The starting design was a helical minibinder of 73 residues, modelled against a MarR family transcriptional regulator from Dehalococcoides. It lay across a loop rich in aromatic residues near the target's N terminus and along the helix that follows.

Target sequence: MPNFYFFDFGDKNVELFGIIMRTRNILYKLSKRQLHHLDISPEQSTILKVVKNSPTPPTPIQISRQLLREPHTIAINLKRMQNKELITLEQDSEWKNRLRVKLTDKGQQLCEKSLSPDFFQEVFQDLTEKEIDQFKSTLEKLLASNMKRLKTQRPE

Starting binder sequence: MTLKEQVKILAFAVFITPDDDDAKFLAEQILKVAKETGDKKLISAAKKLLATDGDKDQEGQLEYLKQIAKLVN

Folding the sequences together gives this model.
């Protein structure tokens, strides 16, 4: 197995942190290339998935909270997606100053295309089923622990 | 902190950054610090790293980061 980490800081946790961050960057580049033919970004693809899987059309603030993204960033992406006819912004029937995000037919079709099973199979194809299951479990533990730390270490 | 320790920290930042413009800025800083060491091998590796577009050539970027690490570990 090639060694993709070469720095010696005397701490295996620094090594692991570096490998995780580099791996994320490579996967993001692969996802961006896979989505290029659909003319959407990985961020826009994620928004489509949130809207599709929401039991009621979500508000932009609800999308921002689910994705842990700044409301401003979500608003910019929603405007771009509306201009591409992937979503509509519709007035809430009960709260006239609230907008709800719905997928168009085009948005629905692009969301389905963006869930290409071939891409995700290729990403994980060199891992065994046992390795994938253990990796998922380990990452969920790491994520849960550090989400808790992020909340308790808020800037004052 | 020694100059070689500074290079190691900057090269690690190149390794982890998600931003290709940031990677280029960091490579410029690496070359600047490498020149202060006077280490010709380190300066050469830093020049090669700076000339590498990590977005198009991940393998080249990794190779030059490896060369730098060998000189500053």
């Amino acid at each position: 197995m090639p060694n993709f980490y070469f720095f010696d800081f005397g701490d295996k946790n620094v090594e692991l942190f570096g490998i995780i961050m580099r791996t994320r960057n490579i996967l993001y580049k692969l996802s961006k290339r896979q989505l290029h033919h659909l003319d959407i970004s990985p961020e826009q693809s994620t928004i489509l998935k949130v809207v599709k899987n929401s039991p009621t059309p979500p508000t932009p603030i609800q999308i921002s909270r689910q994705l842990l993204r700044e409301p401003h960033t979500i608003a910019i992406n929603l405007k771009r997606m509306q201009n591409k006819e992937l979503i509509t912004l519709e007035q809430d029937s009960e709260w006239k100053n609230r907008l709800r995000v719905k997928l168009t037919d085009k948005g629905q079709q692009l969301c389905e295309k963006s869930l290409s099973p071939d891409f995700f199979q290729e990403v994980f194809q060199d891992l065994t089923e046992k390795e994938i299951d253990q990796f998922k479990s380990t990452l969920e533990k790491l994520l849960a622990s550090n989400m808790k730390r992020l909340k308790t270490q808020r800037p004052e | 902190m020694t100059l070689k320790e500074q290079v190691k920290i900057l090269a690690f930042a190149v390794f982890i950054t998600p931003d290709d413009d940031d990677a280029k800025f960091l490579a410029e800083q690496i070359l600047k610090v490498a020149k202060e060491t006077g280490d010709k091998k380190l300066i050469s590796a830093a020049k090669k790293l700076l000339a590498t577009d990590g977005d198009k050539d991940q393998e080249g970027q990794l190779e030059y980061l490896k060369q730098i690490a060998k000189l500053v570990n």

From the binder's first helix, F12 and F15 rested on target Y5, F7 and G18, while I16 met G18 and M21. From its fourth helix, L62, L65, K66 and A69 gathered around target F6, and Q58 and Q61 hydrogen bonded to target R22. Binder D20 and D55 formed salt bridges with target K29. All structures and binding outcomes here were computed, and none was measured. Each round altered the template, the best design up to that point.

In the first round, F15Y+L65P+K66F was computed to be strongly unfavorable. No reliable pose emerged to show what became of the contacts of F15, or those of L65 and K66 with target F6. Proline lacks a backbone amide hydrogen and may have disrupted the fourth helix, although its effect was not isolated.

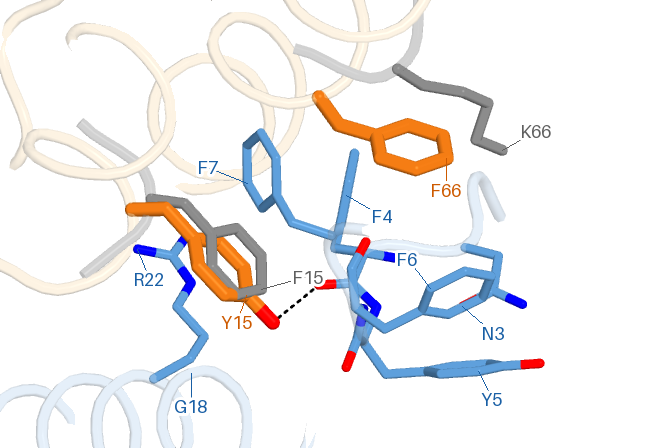
F15Y and K66F near target F4, Y5, F6, F7 and R22, with old side chains in gray, new ones in orange and target residues in blue. These views use one predicted model apiece and draw its polar contacts as dashes; only those that persist from model to model count as bonds in the text.

With I16L, predicted binding was weaker. Leucine kept the contacts with target G18 and M21 and the backbone hydrogen bond to N25, so these did not explain the loss. Isoleucine, which branches closer to the backbone, may simply have fitted this surface better.

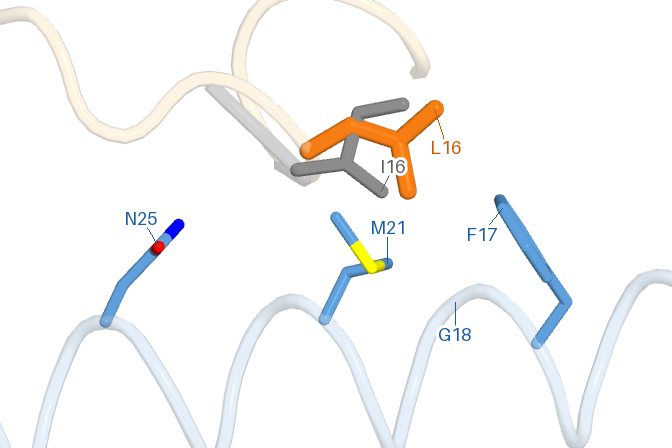
I16L beside target F17, G18, M21 and N25.

I9N, in the first helix, was predicted to improve binding and was carried into the template. Both side chains only grazed target F9. A polar residue may suit this peripheral position, but no new contact accounted for the gain.

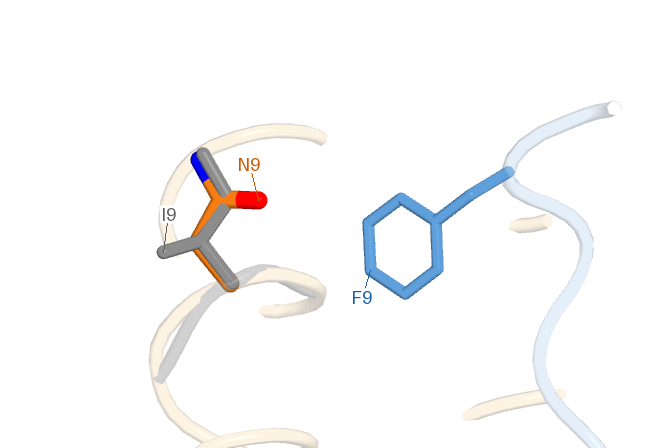
I9N beside target F9.

P18I+Q61A gave a much poorer predicted binder, which could not be placed with confidence. Alanine could not supply the hydrogen bond from Q61 to target R22. Binder P18 had scarcely met target R24 and N25, but its rigid ring may have shaped the loop after the first helix.

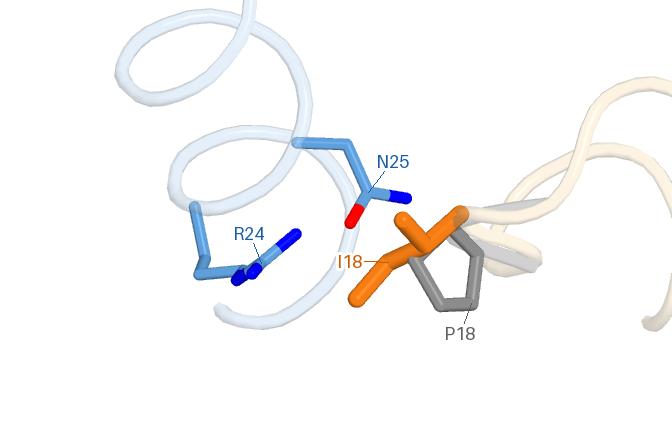
P18I, overlaid on the template's pose, near target R24 and N25.

The P18S+Q58N variant was predicted to bind more weakly. Serine stayed as marginal as proline had been. Asparagine, one methylene shorter than glutamine, lost the hydrogen bond to target R22 and the close contact with I26 and K29. Binder F15 newly touched target F6, but the result suggested that position 58 needed reach.

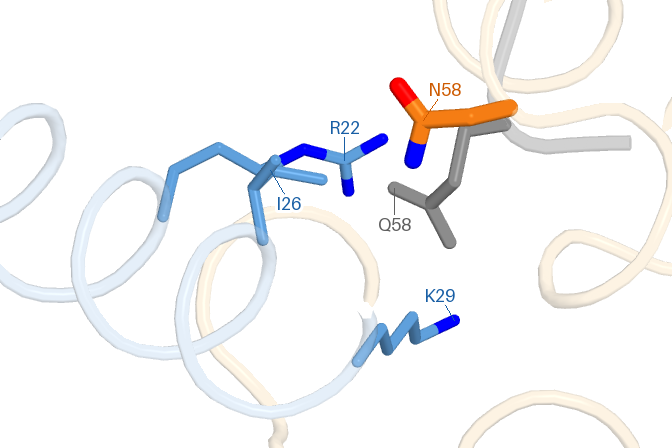
Q58N among target R22, I26 and K29.

F12L+Q58E was predicted to impair binding severely, and its pose was uncertain. Binder F12 had spanned target Y5, F7, F9, V14 and G18, a broad hydrophobic patch that leucine would probably fill less well. Glutamate also brought a charge to position 58, and the two effects could not be separated.

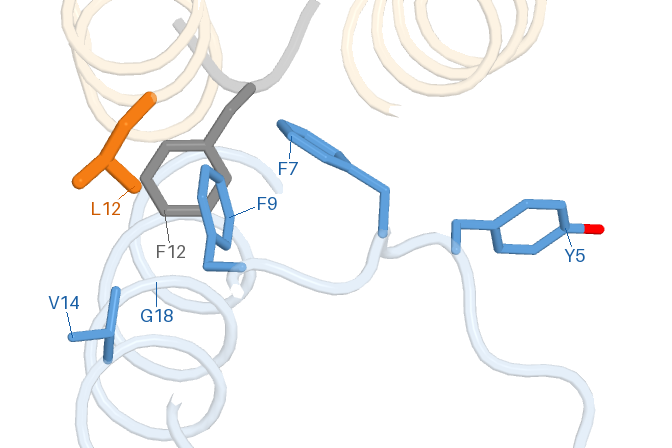
F12L against target Y5, F7, F9, V14 and G18.

E59L was computed to be unfavorable. Neither residue at this fourth-helix position held a lasting contact with the target, so the effect appeared indirect. Binder F12 and F15 lost target Y5 and binder Q58 lost I26, while F15 gained F6.

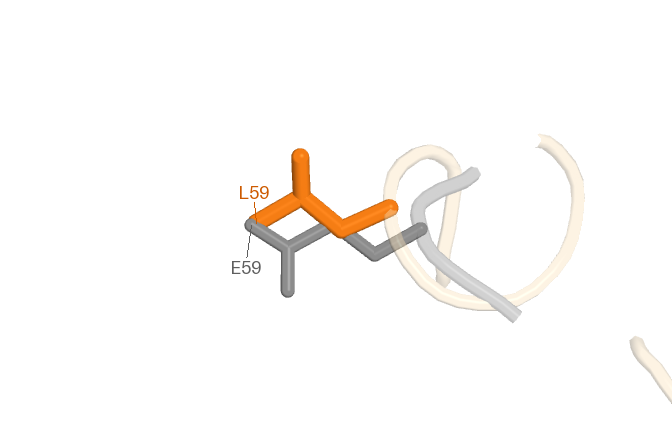
E59L, with no target residue close enough to be drawn.

G54S+Q58Y+L71F was predicted to bind more tightly and became the template. Tyrosine retained the hydrogen bonding of Q58 to target R22, added a backbone bond to that residue and a hydrogen bond to N25, and lay against R22, N25, I26 and K29. A ring with a polar tip suits such a mixture of aliphatic stems and polar ends. S54 only brushed target K29 and F71 made no stable target contact, while binder F15 and L62 lost target F4 and R22, respectively. Tyrosine was the likeliest contributor, though it was not tested alone.

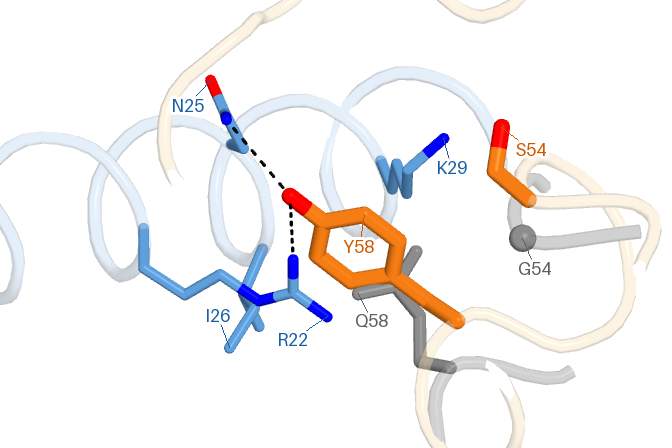
Q58Y and G54S near target R22, N25, I26 and K29.

Predicted binding was far weaker with P18F+Y58F. Phenylalanine at 58 kept its backbone bond to target R22 and its contacts with R22, I26 and K29, but lost the side-chain hydrogen bonds and all contact with N25. This pointed to a role for the hydroxyl, although replacing P18 may also have been costly, even with its faint contacts unchanged.

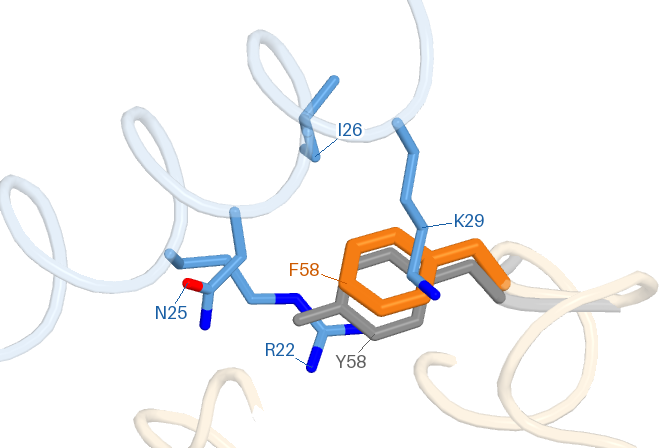
Y58F among target R22, N25, I26 and K29.

F15Y+F25W left predicted binding essentially unchanged and was not retained. Tyrosine preserved the contacts of F15 and added a hydrogen bond to the backbone of target F4. Position 25, in the binder's second helix, stayed clear of the target. Either the new bond was worth little or the tryptophan offset it.

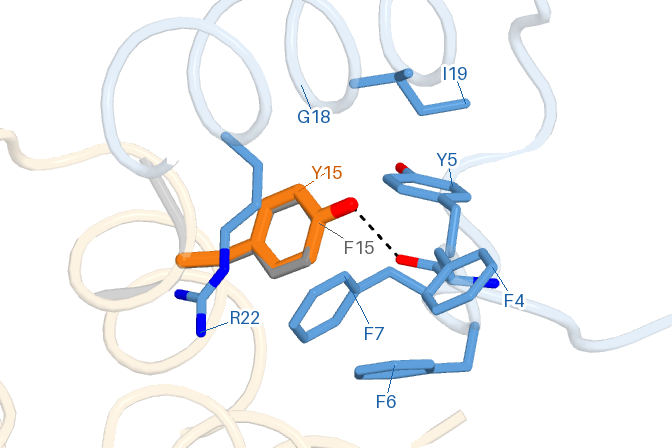
F15Y beside target F4, Y5, F6, F7 and R22.

F15V+P18V was computed to be highly unfavorable, and no dependable pose was obtained. Valine is probably too small to bridge target Y5, F7, G18 and R22 as the ring at 15 had done, and the binder's loop had again lost its proline.

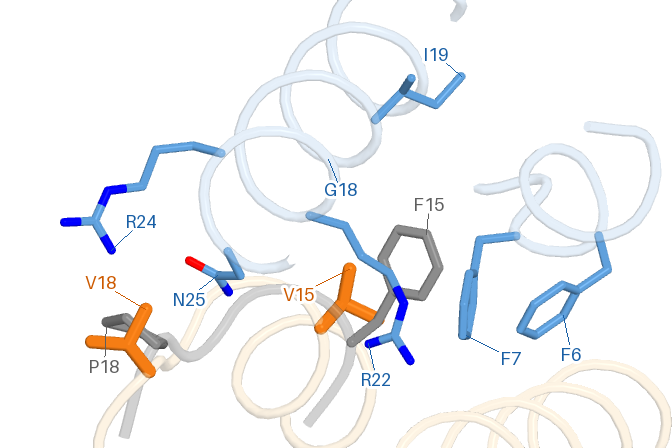
F15V and P18V near target F6, F7, G18, R22, R24 and N25.

F15Y+D19S yielded a better predicted binder, and both substitutions were carried forward. Y15 again bonded to the backbone of target F4 and now also lay against F6, while binder L62 regained target R22. Loop position 19 had no persistent target contact with either residue. Because F15Y had brought no gain alongside F25W, the improvement could be assigned only to the pair.

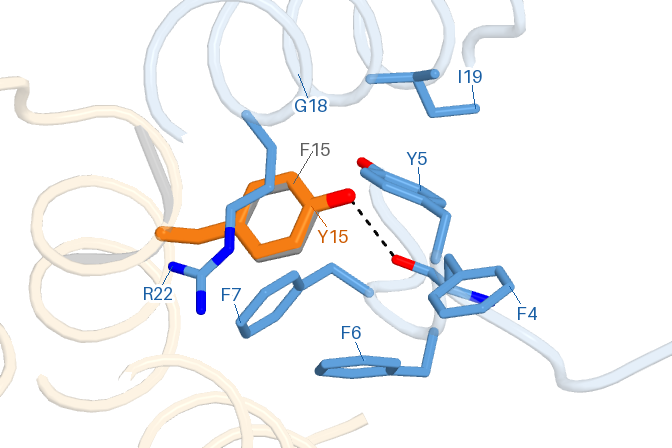
F15Y among target F4, Y5, F6, F7, G18 and R22.

K8Q+F12I+D55L was predicted to bind much more weakly, with no trustworthy pose. In the template, K8 had bonded to the backbone of target D8, F12 had covered the hydrophobic patch, and D55 had paired with target K29 and K32. The substitutions removed two charges and an aromatic ring, any of which might have mattered.

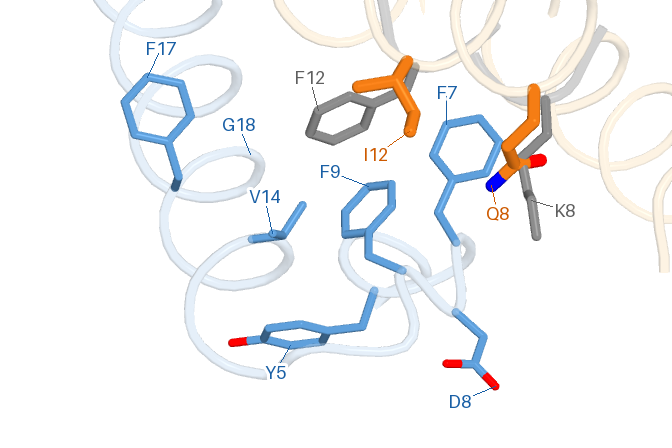
F12I and K8Q near target Y5, F7, D8, F9 and V14.

N73S was computed to be roughly neutral, and the template was kept. The terminal asparagine had bonded to the backbone of target F6 and D8 and rested on F7 and D8. Serine held none of these contacts, and binder L62 lost target R22, so these interactions appeared to contribute little.

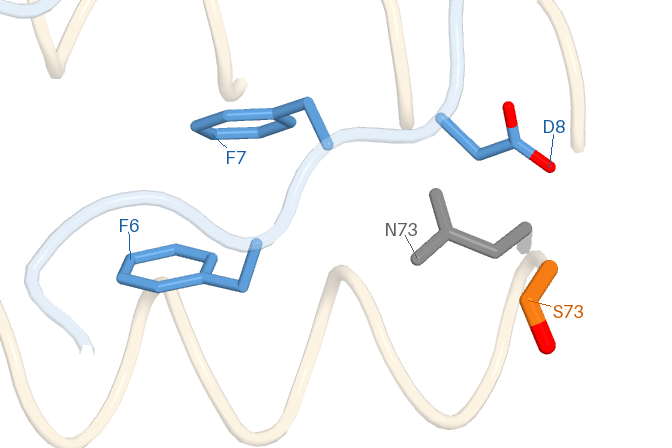
N73S near target F6, F7 and D8.

For F12L+I16D+L65T, predicted binding was much weaker and the pose unresolved. Besides shrinking residue 12, the substitutions introduced a charge where I16 had met target M21 and a small polar side chain where L65 had met target F6. Each plausibly eroded hydrophobic contact.

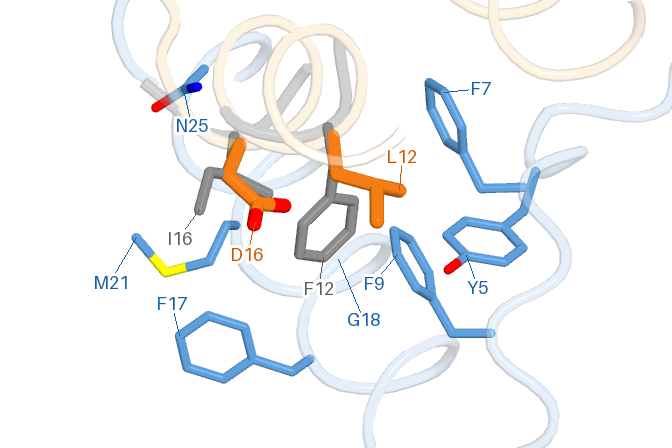
F12L and I16D, overlaid on the template's pose, near target Y5, F7, F9, G18 and M21.

Q61E+K66F was predicted to impair binding. Glutamate turned the hydrogen bond with target R22 into a salt bridge, and phenylalanine touched target F6 as lysine had. However, binder Y58 lost its hold on target N25, and binder L62 lost R22. The new charge pair may not have repaid the disturbance to its neighbors.

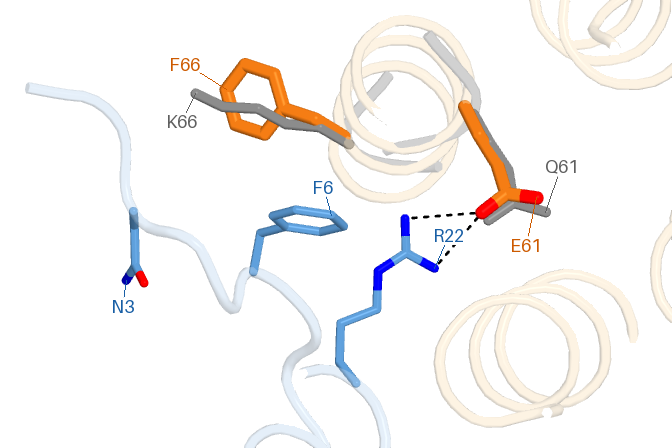
K66F and Q61E beside target N3, F6 and R22.

A11N+K66L+N73D produced a far poorer predicted binder that lacked a credible pose. Binder A11 had sat against target F7, where a larger, polar residue might not fit. Aspartate at 73 could have been repelled by target D8, and leucine altered the side chain facing target F6. None of these explanations was tested separately.

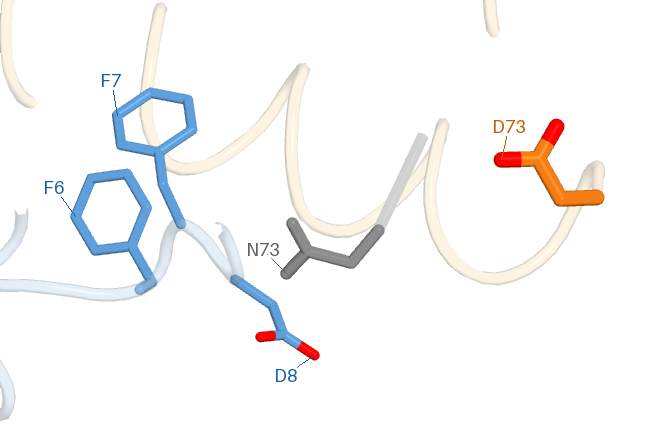
N73D, overlaid on the template's pose, near target F6, F7 and D8.

N9I+Y15F+Y58Q, which restored three starting residues, was computed to be very unfavorable. Position 9 remained peripheral. F15 still touched target F4 but lost the hydrogen bond to its backbone, and Q58 bonded to R22 without engaging N25. Binder S54 lost a backbone bond to target K29 and binder D55 its salt bridge to K32, while L65 gained target F7. The result supported the value of N9, Y15 and Y58 as a group.

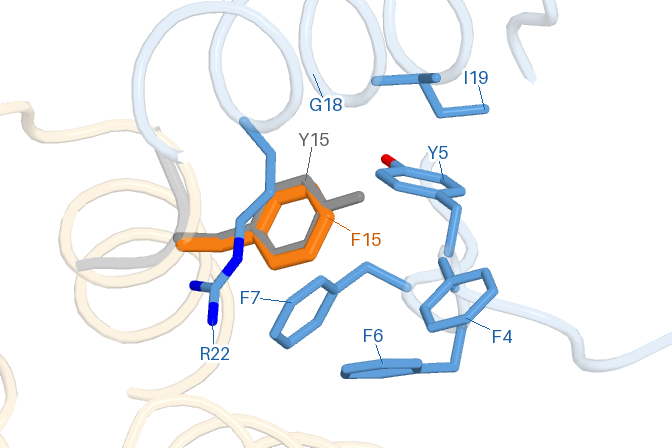
Y15F among target F4, Y5, F6, F7, G18 and R22.

The best design overall was therefore the template from the twelfth round, carrying I9N+F15Y+D19S+G54S+Q58Y+L71F. It was predicted to bind far more tightly than the starting design, and its interface was modelled with confidence.

Final binder sequence: MTLKEQVKNLAFAVYITPSDDDAKFLAEQILKVAKETGDKKLISAAKKLLATDSDKDYEGQLEYLKQIAKFVN

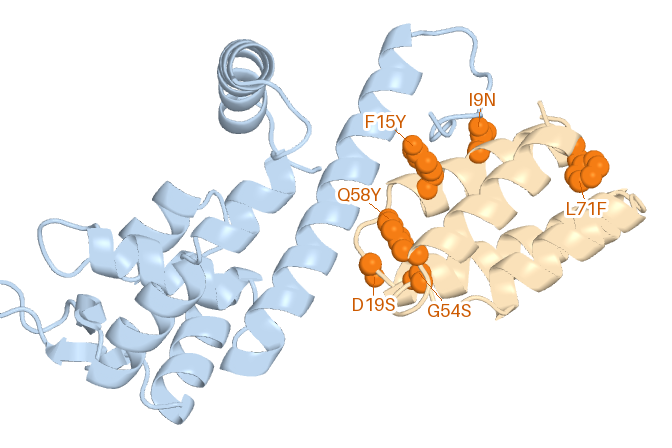
The whole final complex, with the target in pale blue, the binder in pale orange and side chains that differ from the start as orange spheres.

Taken together, the predictions favored aromatic side chains at three binder positions: phenylalanine at 12 over target Y5, F7, F9 and V14, a ring at 15 between the target's loop and R22, and tyrosine at 58 with its hydroxyl available to R22 and N25. Tyrosine at 15 could also bond to the backbone of target F4. Around this core, the best design kept a small A11 against target F7, I16 against M21, and L62, L65, K66 and A69 around F6. Its polar contacts included K8 to the backbone of target D8, Q61 to R22, and acidic D20 and D55 facing the lysines of the target's helix.

Single substitutions favored asparagine over isoleucine at binder position 9, isoleucine over leucine at 16 and glutamate over leucine at 59, whereas 73 tolerated serine. On the less direct evidence of combined substitutions, the predictions argued against smaller aliphatic residues at 12 or 15, shortening residue 58 or removing its hydroxyl, replacing P18 or Q61, and placing proline or a polar residue at 65.